Reading an antibody interface on a bacterial MoaD/ThiS family protein

The surface covered by the binder was a largely helical patch on a bacterial MoaD/ThiS family protein, bordered by a short stretch of strand and by loops. Acidic side chains lay across it, mixed with hydrophobic groups and exposed backbone.

The target sequence was: METADKNARGCQTAIQVLYFGLVRNAVKEAEETVMLPAGATVRDLLDILCQKHGEPLSDALFTVEGTLTASAMILLDGTNIYYAKGLDTEIDNQKSLHVLLTTTAMAGG

The starting binder, an antibody Fv, was: VH: QVQLQESGPGLVKPSETLSLTCTVSGFNVGYGNWHWVRQAPGKGLEWLGVINVVVGEEYNTPFTSRLTISVDTSKNQFSLKLSSVTAADTAVYYCARAMIRVIDHWGQGTLVTVSS VL: EIVLTQSPDFQSVTPKEKVTITCRASQSVGVFLHWYQQKPDQSPKLLIKHASDLQSGIPSRFSGSGSGTDFTLTINSLEAEDAATYYCQQSYGNLWTFGQGTKLEIK

Modelled complex:
Amino acid sequence: METADKNARGCQTAIQVLYFGLVRNAVKEAEETVMLPAGATVRDLLDILCQKHGEPLSDALFTVEGTLTASAMILLDGTNIYYAKGLDTEIDNQKSLHVLLTTTAMAGG
Amino acid sequence: QVQLQESGPGLVKPSETLSLTCTVSGFNVGYGNWHWVRQAPGKGLEWLGVINVVVGEEYNTPFTSRLTISVDTSKNQFSLKLSSVTAADTAVYYCARAMIRVIDHWGQGTLVTVSS
Amino acid sequence: EIVLTQSPDFQSVTPKEKVTITCRASQSVGVFLHWYQQKPDQSPKLLIKHASDLQSGIPSRFSGSGSGTDFTLTINSLEAEDAATYYCQQSYGNLWTFGQGTKLEIK
């Protein structure tokens, strides 16, 4: 089922954010729930999180150019946003976002 | 294209409340971080505060007792109210947007004069 | 409060010369230091974000460097249109601050 709701207008959705590894240590939380207005992108959600958690999170995830670091892994309902539209991926009816840093950047480098 | 435009009265009497609105186009005000910054004539930039609809407000220390920043998502606007103004509050007021902790868009500014 | 102190306050400069403006923070701000240009009667414009990242559309004669407490804005081969006031700004903590500004004029 593509969408349980066609209620993009004015509705909010809850998304659970889960932090792992070094990111979890940096923000000192394992998880939190964020209420998003309809039409949010992953970029919008990460901006909310960086406003809330400050430089520990933004420094861990973003380069100075404002792009995700090569080691950052962002999974939206288990799917890496790299395989969607990256930071411009819209959050429609997904329920979870996983935020972590991987060693893949070292191996792929 | 994100655009910001300040509006409100250019003249405010001492002891009254300065009230300004920033109209945002090209971006949903329900996201992002919405700042007010002012500049007294011939002086530098002074950060007043910020609102994020999800995270809440933060105000610069001298203004915590008299500054309110709010958002009207139905009009795609955010606003500033500064109570008990004096001549020292005469300035150009800018609204601005920040994303990922960087201000990247500014309004054109509006001069507010506090005078009898 | 994180105080940002710029140097110099004012500089009269000749076109084509190199200009260096410094910003010193009262405590470390990491790389969360940004530079803005403000021409007379205009709103500020972002030049450089995160100490060294040139904003899109800004001429390459502008560059930034530094981290922690000491930051530098450099204009290589100054042009007449660069006459403006320059501000550093930190976004490290919850309370954001600007430097006092550096005014550049053309001789």
């Amino acid at each position: 089922m593509e969408t349980a709701d066609k209620n993009a207008r004015g509705c909010q959705t809850a998304i659970q954010v889960l932090y792992f590894g070094l990111v979890r240590n940096a923000v000192k939380e394992a998880e939190e729930t964020v209420m998003l207005p309809a039409g949010a992108t992953v970029r919008d959600l990460l901006d909310i999180l960086c406003q809330k958690h400050g430089e520990p999170l933004s420094d861990a995830l973003f380069t100075v150019e404002g792009t995700l670091t090569a080691s950052a892994m962002i999974l939206l309902d288990g799917t890496n946003i790299y395989y969607a539209k990256g930071l411009d991926t819209e959050i429609d009816n997904q329920k979870s976002l996983h935020v972590l840093l991987t060693t893949t950047a070292m191996a792929g480098g | 294209q994100v655009q910001l435009q300040e509006s409100g009265p250019g003249l405010v009497k001492p002891s009254e409340t300065l009230s300004l609105t920033c109209t945002v186009s090209g971006f949903n005000v329900g996201y992002g971080n919405w700042h007010w910054v002012r500049q007294a004539p011939g002086k530098g930039l002074e950060w007043l505060g910020v609102i994020n609809v999800v995270v809440g407000e933060e105000y610069n220390t001298p203004f915590t007792s008299r500054l309110t920043i709010s958002v009207d998502t139905s009009k795609n606007q955010f606003s500033l109210k500064l109570s008990s103004v004096t001549a020292a509050d005469t300035a150009v007021y800018y609204c601005a947007r920040a994303m990922i902790r960087v201000i990247d868009h500014w309004g054109q500014g509006t001069l507010v004069t506090v005078s009898s | 409060e994180i105080v940002l102190t710029q140097s110099p306050d004012f500089q009269s400069v000749t076109p084509k010369e190199k200009v260096t403006i410094t910003c010193r923070a009262s405590q470390s701000v990491g790389v969360f230091l940004h530079w803005y240009q403000q021409k007379p009667d205009q709103s500020p414009k972002l030049l450089i974000k995160h100490a060294s990242d040139l904003q899109s559309g800004i001429p390459s004669r502008f560059s930034g460097s530094g981290s922690g407490t000491d930051f530098t804005l450099t204009i290589n081969s100054l042009e007449a249109e660069d006459a403006a006031t320059y501000y550093c700004q930190q976004s490290y903590g919850n309370l954001w601050t600007f430097g006092q500004g550096t005014k550049l004029e053309i001789k």

All structures and binding outcomes here were predicted from computer models of the interface, and none was measured. Binder residues carry H: for the heavy chain or L: for the light chain, while target residues have no prefix. Numbering runs sequentially along each chain and follows no antibody scheme. Each design was made from the best design so far and compared with it.

1. The H:p.Gly32Ala mutant was expected to bind the target less avidly than the starting design. H:Gly32, in CDR-H1, had only grazed Asp47, and the alanine variant could not be placed reliably on the target. Glycine fits tight spaces and allows unusual backbone angles, so even an added methyl group may have disturbed the loop.

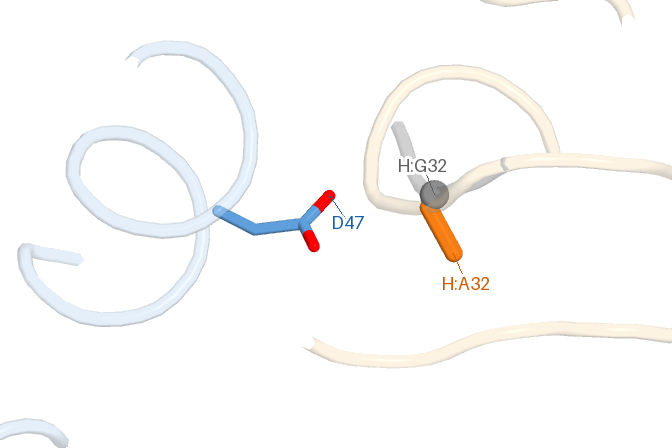
H:p.Gly32Ala is overlaid on the earlier pose near Asp47, with the old residue in gray, the new side chain in orange and the target in blue. Here and below, any dashes link polar atoms that lie close in one sampled model; the text goes by what most predictions agree on, which may be fewer bonds.

2. Had the binder taken on H:p.Ile100Met, the predicted result would have been a loss of binding. In CDR-H3, H:Ile100 had rested against Asp47 and Phe62 while its backbone hydrogen-bonded to Asp47. The variant gave no dependable pose, but flexible methionine may have supported this arrangement less well than compact, branched isoleucine.

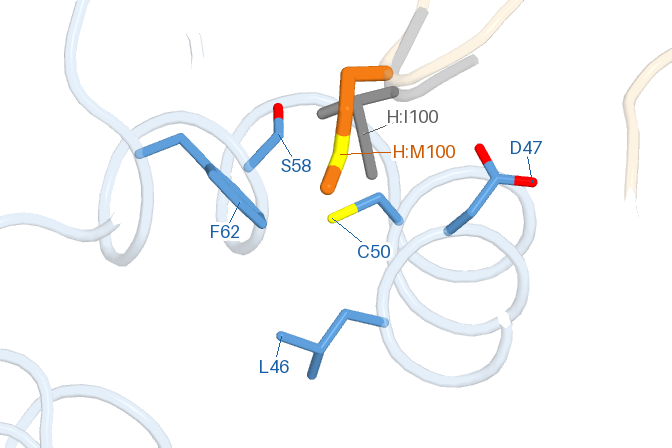
H:p.Ile100Met is overlaid on the earlier pose among Leu46, Asp47, Cys50, Ser58 and Phe62.

3. With L:p.Phe32Tyr, the modelled interaction was essentially undisturbed. The CDR-L1 phenylalanine had lain against Glu55 and Asp59. Tyrosine kept those contacts, reached Ser58, and hydrogen-bonded to Ser58 and the backbone of Asp59. The new bonds may only have repaid the cost of taking a hydroxyl out of water. The starting design was retained.

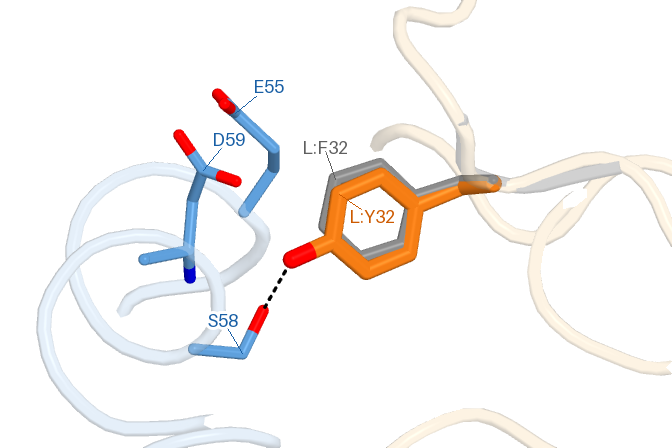
L:p.Phe32Tyr is shown beside Glu55, Ser58 and Asp59.

4. The H:p.Tyr31Gln variant's predicted affinity, compared with that of the starting design, was far lower. In CDR-H1, H:Tyr31 had leaned on Pro37, Ala40 and Asp44 and hydrogen-bonded to the backbone of Pro37, Ala38 and Ala40. No trustworthy complex emerged with glutamine, whose polar amide probably could not replace the ring's packing surface.

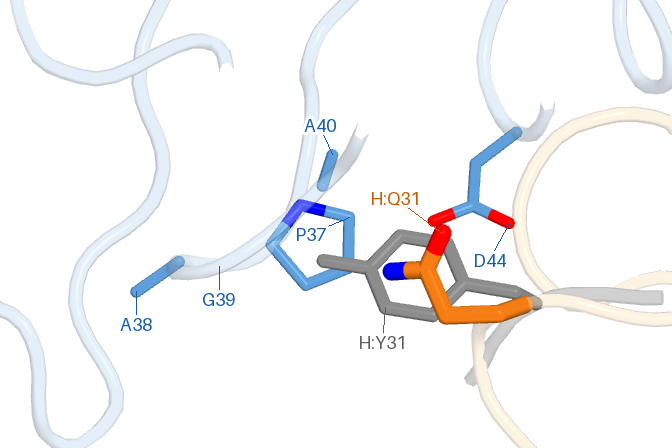
H:p.Tyr31Gln is superimposed on the earlier pose near Pro37, Ala38, Ala40 and Asp44.

5. The H:p.Tyr31Leu mutant was expected to bind far more avidly than the starting design. Leucine gave up tyrosine's hydrogen bonds to the target backbone but still met Pro37, Ala40 and Asp44, and elsewhere L:Val31 gained contact with Val64. This suggested that a good nonpolar fit mattered more here than hydrogen bonding. The variant became the best design so far.

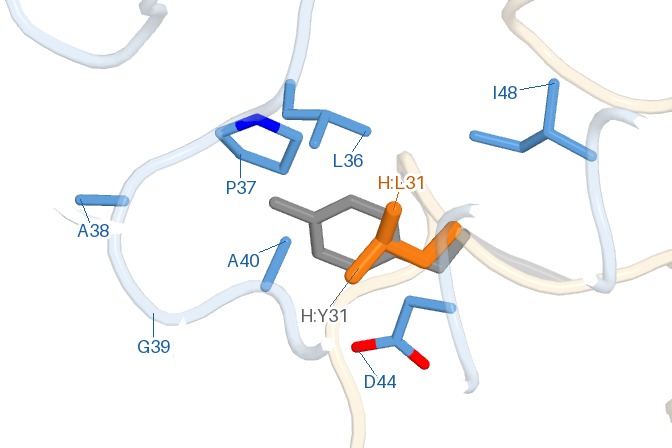
H:p.Tyr31Leu is shown with Leu36, Pro37, Ala40, Asp44 and Ile48.

6. Had the binder taken on H:p.Asn33His/L:p.His50Thr, the predicted result would have been a large loss of binding. In CDR-H1, histidine preserved asparagine's hydrogen bond to Asp47 and contact with Gln51, and also pressed against Asp47. In CDR-L2, threonine kept the bond to the Val64 backbone but lost the packing there. H:Ile100 gained Leu46, while H:Asn52, H:Val55 and H:Arg101 parted from Gln51, Lys52 and Gly54, respectively. The interface seemed to have shifted, and either mutation could have been responsible.

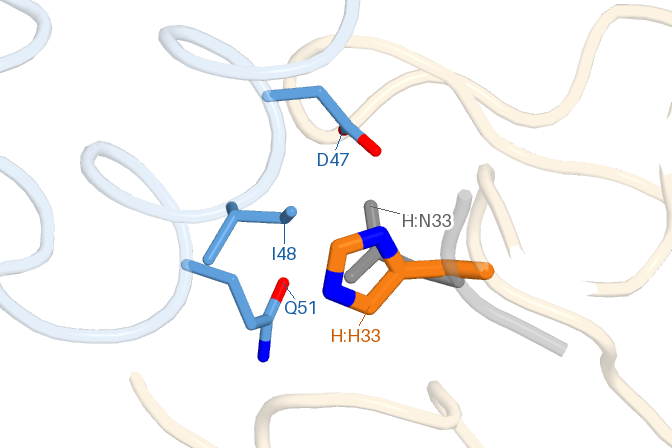
H:p.Asn33His is shown beside Asp47, Ile48 and Gln51.

7. Due to H:p.Val54Pro, the modelled interaction was severely undermined. Both valine and proline touched Ile48 from CDR-H2, so the contacts did not explain the result. Proline restricts the backbone and removes an amide hydrogen, which may have strained the loop.

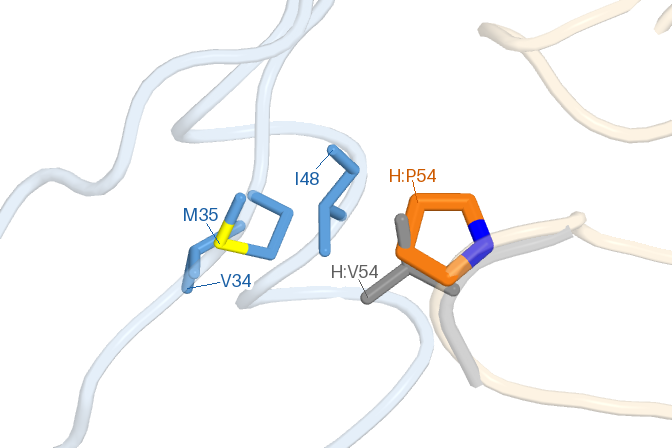
H:p.Val54Pro is shown near Val34, Met35 and Ile48.

8. The H:p.Gly32Ser variant's computed affinity, compared with that of the best design so far, was far lower. Serine, like glycine, merely brushed Asp47, leaving no obvious cause among the contacts. Taken with the alanine result, this suggested that CDR-H1 needed glycine's small size or backbone freedom.

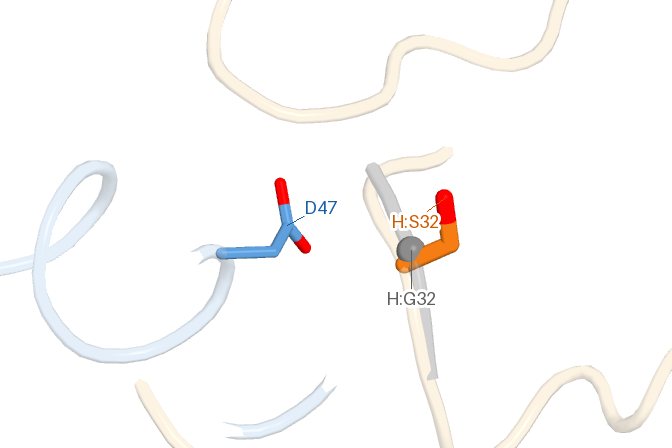
H:p.Gly32Ser is shown next to Asp47.

9. The H:p.Gly32Leu/L:p.Phe32Met mutant was expected to bind far less avidly than the best design so far. It put a bulky side chain near Asp47 and removed the light-chain ring that had covered Glu55, Ser58 and Asp59. Its position on the target was uncertain. The outcome agreed with the earlier glycine replacements, although methionine's share could not be separated.

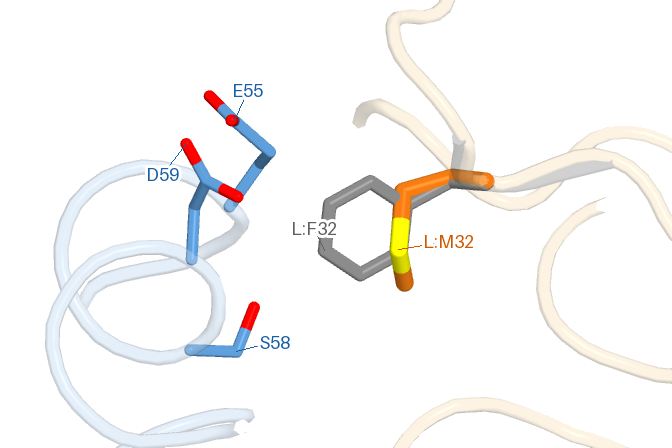
L:p.Phe32Met is overlaid on the earlier pose beside Glu55, Ser58 and Asp59.

10. Had the binder taken on H:p.Leu31Val, the computed result would have been a steep loss of binding. Valine still touched Pro37 and Asp44 but no longer reached Ala40. The contacts of H:Asn52 with Gln51 and H:Arg101 with Gly54 also disappeared. Hydrophobicity alone was apparently insufficient, and leucine's extra length probably filled the site better.

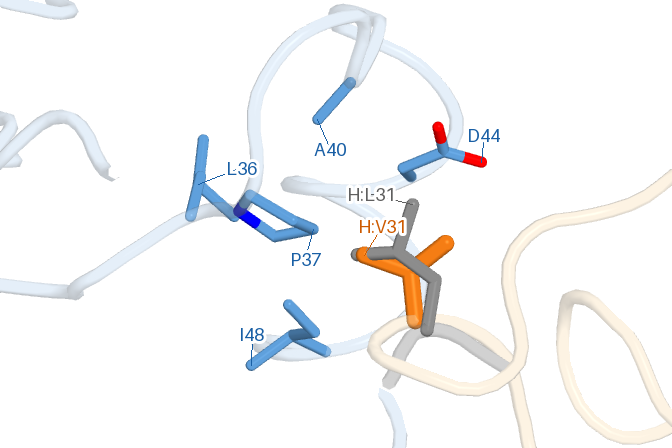
H:p.Leu31Val is shown among Leu36, Pro37, Ala40, Asp44 and Ile48.

11. Due to H:p.Asn52Ser/H:p.Ile100Tyr, the predicted interaction was greatly weakened. H:Asn52 in CDR-H2 had touched Gln51, and H:Ile100 had sat against Asp47 and Phe62. The new contacts could not be assigned with confidence. Serine may have been too short or tyrosine too bulky, and the pair did not distinguish these possibilities.

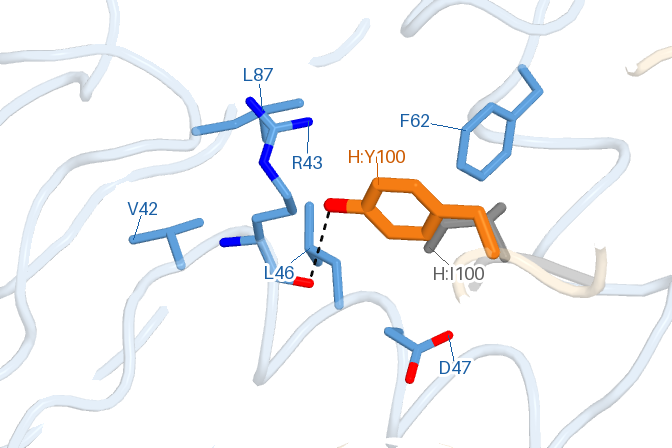
H:p.Ile100Tyr is shown with Arg43, Leu46, Asp47 and Phe62.

12. The H:p.Arg101Leu/L:p.His50Tyr variant's predicted affinity was far lower than that of the best design so far. H:Arg101 in CDR-H3 had hydrogen-bonded to the Cys50 backbone and lain over Gly54, while L:His50 had touched Val64 and bonded to its backbone. Leucine's side chain cannot donate a hydrogen bond, and tyrosine places its polar group farther out than histidine. Without a reliable pose, both explanations remained tentative.

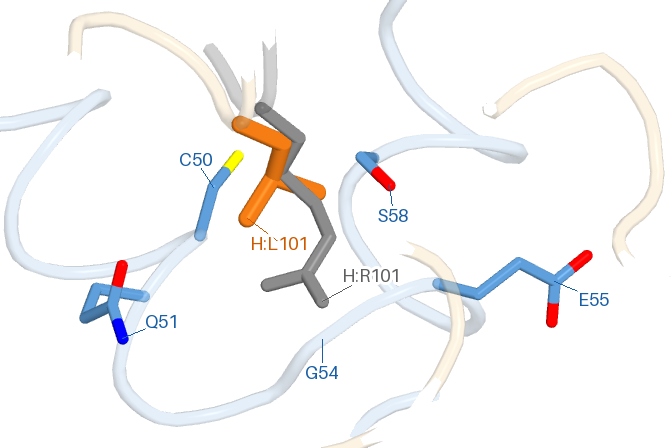
H:p.Arg101Leu is shown near Cys50, Gln51, Gly54, Glu55 and Ser58.

13. The L:p.Tyr92Arg mutant was expected to bind less avidly than the best design so far. In CDR-L3, arginine kept tyrosine's contact with Glu55 and added a salt bridge to it, but H:Asn52 lost Gln51 and H:Arg101 lost Gly54. Surface salt bridges compete with water and often contribute little, so this one may not have made up for the missing ring and the changes elsewhere.

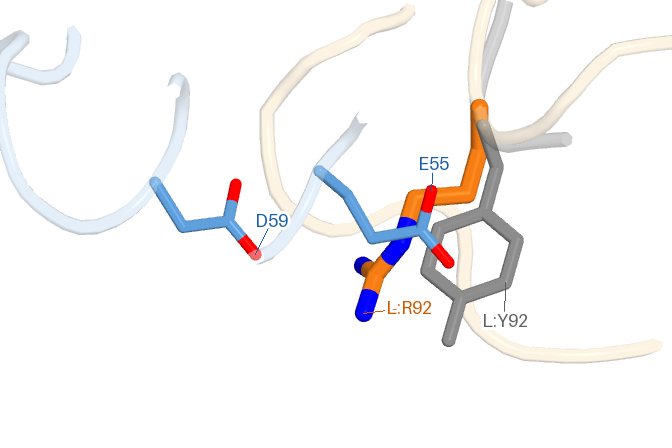
L:p.Tyr92Arg is shown beside Glu55 and Asp59.

14. Had the binder taken on H:p.Arg101Lys/L:p.Asp53Trp, the predicted result would have been a large loss of binding. Lysine retained the positive charge but lost the bond to the Cys50 backbone and only skimmed Gly54, Glu55 and Ser58. Tryptophan in CDR-L2 touched Glu65, as aspartate had, and L:Phe32 lost Glu55. Arginine's reach may have mattered more than its charge, although the bulky tryptophan could also have contributed.

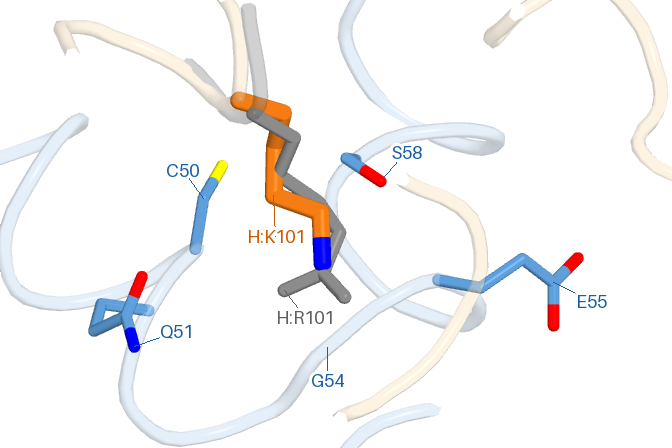
H:p.Arg101Lys is shown with Cys50, Gln51, Gly54, Glu55 and Ser58.

15. Due to L:p.Phe32Tyr, now made alongside H:Leu31, the modelled interaction was reinforced. Tyrosine preserved the packing against Glu55, Ser58 and Asp59 and hydrogen-bonded to Ser58 and to both the side chain and backbone of Asp59. The bond to the Asp59 side chain had been absent in design 3, where the same mutation made little difference. Perhaps H:Leu31 had seated the binder so that the hydroxyl was better aligned. This became the best design so far.

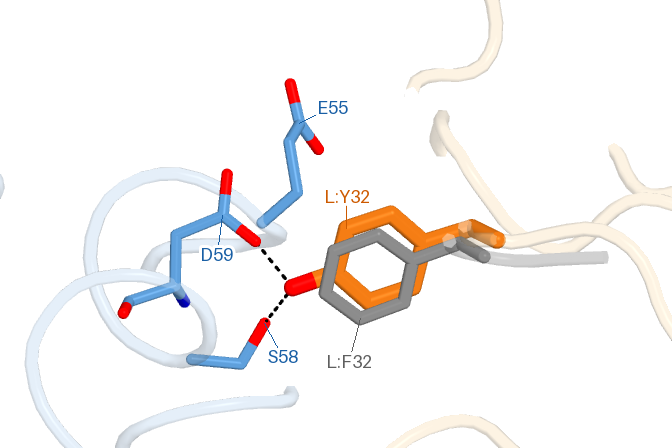
L:p.Phe32Tyr is shown against Glu55, Ser58 and Asp59.

16. The H:p.Met99Tyr/L:p.Asp53Val variant's computed affinity, compared with that of the best design so far, was higher. In CDR-H3, methionine had touched Asp47; tyrosine did too, and also lay against Arg43 and hydrogen-bonded to it. Valine kept aspartate's contacts with Val64 and Glu65 while removing a negative charge near that glutamate. Elsewhere, H:Val54 gained Val34, H:Ile100 gained Cys50, and H:Asn52 lost Gln51. Either mutation could plausibly have helped, and both were carried forward.

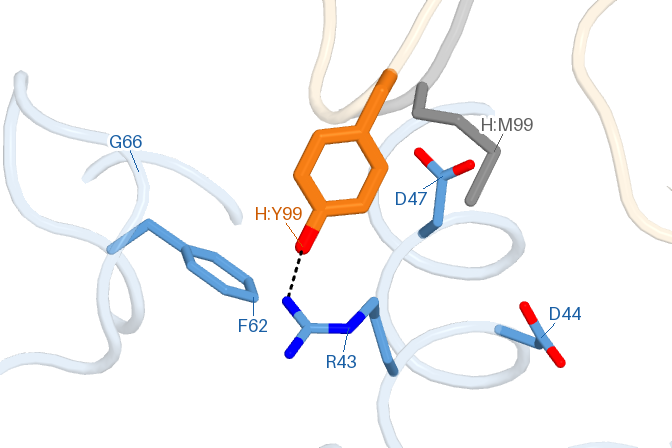
H:p.Met99Tyr is shown among Arg43, Asp44, Asp47, Phe62 and Gly66.

17. The L:p.Tyr92Phe mutant was expected to bind much as the best design so far did. L:Tyr92 had by now formed a hydrogen bond to Glu55, which phenylalanine gave up while keeping the packing. Read beside the arginine variant, this suggested that the ring mattered more than the hydroxyl. Tyrosine was retained.

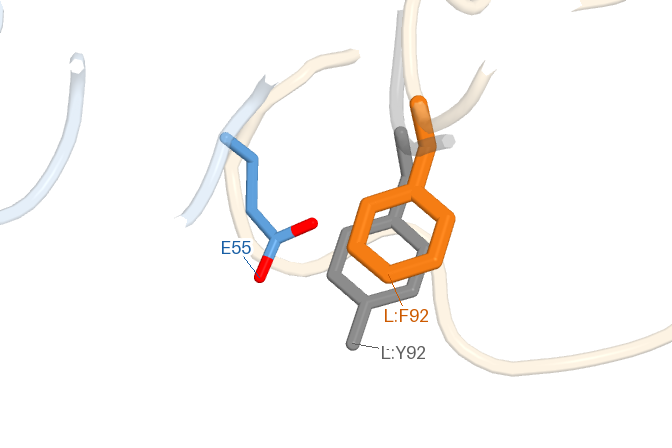
L:p.Tyr92Phe is shown next to Glu55.

The best design overall was design 16, which carried H:p.Tyr31Leu/H:p.Met99Tyr/L:p.Phe32Tyr/L:p.Asp53Val. Its interface was modelled with confidence, and it was predicted to bind far better than the starting design.

Its sequence was: VH: QVQLQESGPGLVKPSETLSLTCTVSGFNVGLGNWHWVRQAPGKGLEWLGVINVVVGEEYNTPFTSRLTISVDTSKNQFSLKLSSVTAADTAVYYCARAYIRVIDHWGQGTLVTVSS VL: EIVLTQSPDFQSVTPKEKVTITCRASQSVGVYLHWYQQKPDQSPKLLIKHASVLQSGIPSRFSGSGSGTDFTLTINSLEAEDAATYYCQQSYGNLWTFGQGTKLEIK

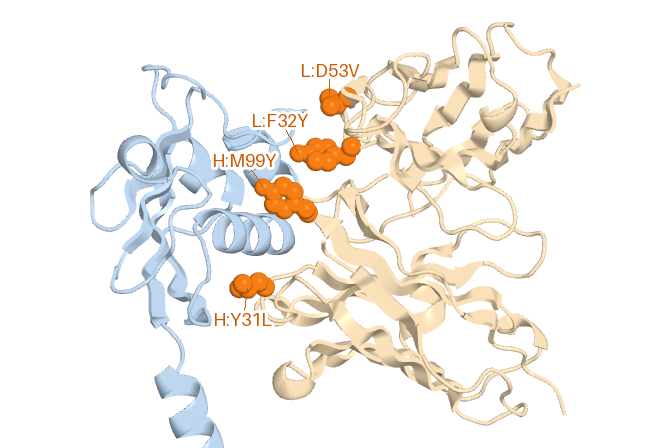
The whole final complex is shown with the target in pale blue, the binder in pale orange and the side chains that differ from the start as orange spheres.

On the heavy chain, the predictions favored leucine at H:31, nonpolar and long enough to span Pro37, Ala40 and Asp44, followed by glycine at H:32. At the center, they favored keeping H:Asn33 and the backbone of H:Ile100 bonded to Asp47, the branched isoleucine against Phe62, and H:Arg101 reaching the Cys50 backbone, although H:Asn33 and H:Arg101 were changed only in paired mutations. H:Val54 and H:Val55 supplied small hydrophobic surfaces for Val34, Ile48, Gln51 and Lys52.

On the light chain, the predictions favored aromatic rings over the acidic stretch from Glu55 to Asp59: tyrosine at L:32 once H:Leu31 was present, and either tyrosine or phenylalanine at L:92. L:His50 and the framework residue L:Lys49 bonded to the backbone of Val64 and Glu65, respectively. Tyrosine at H:99, reaching Arg43, and uncharged valine at L:53, beside Glu65, were favored as a pair.

The models argued against adding a side chain at H:32, and against glutamine or valine at H:31, proline at H:54, methionine at H:100 and arginine at L:92. Acidic as this surface was, the predictions favored side chains of fitting shape and length, with well-aligned hydrogen bonds, over the added positive charge that was tried.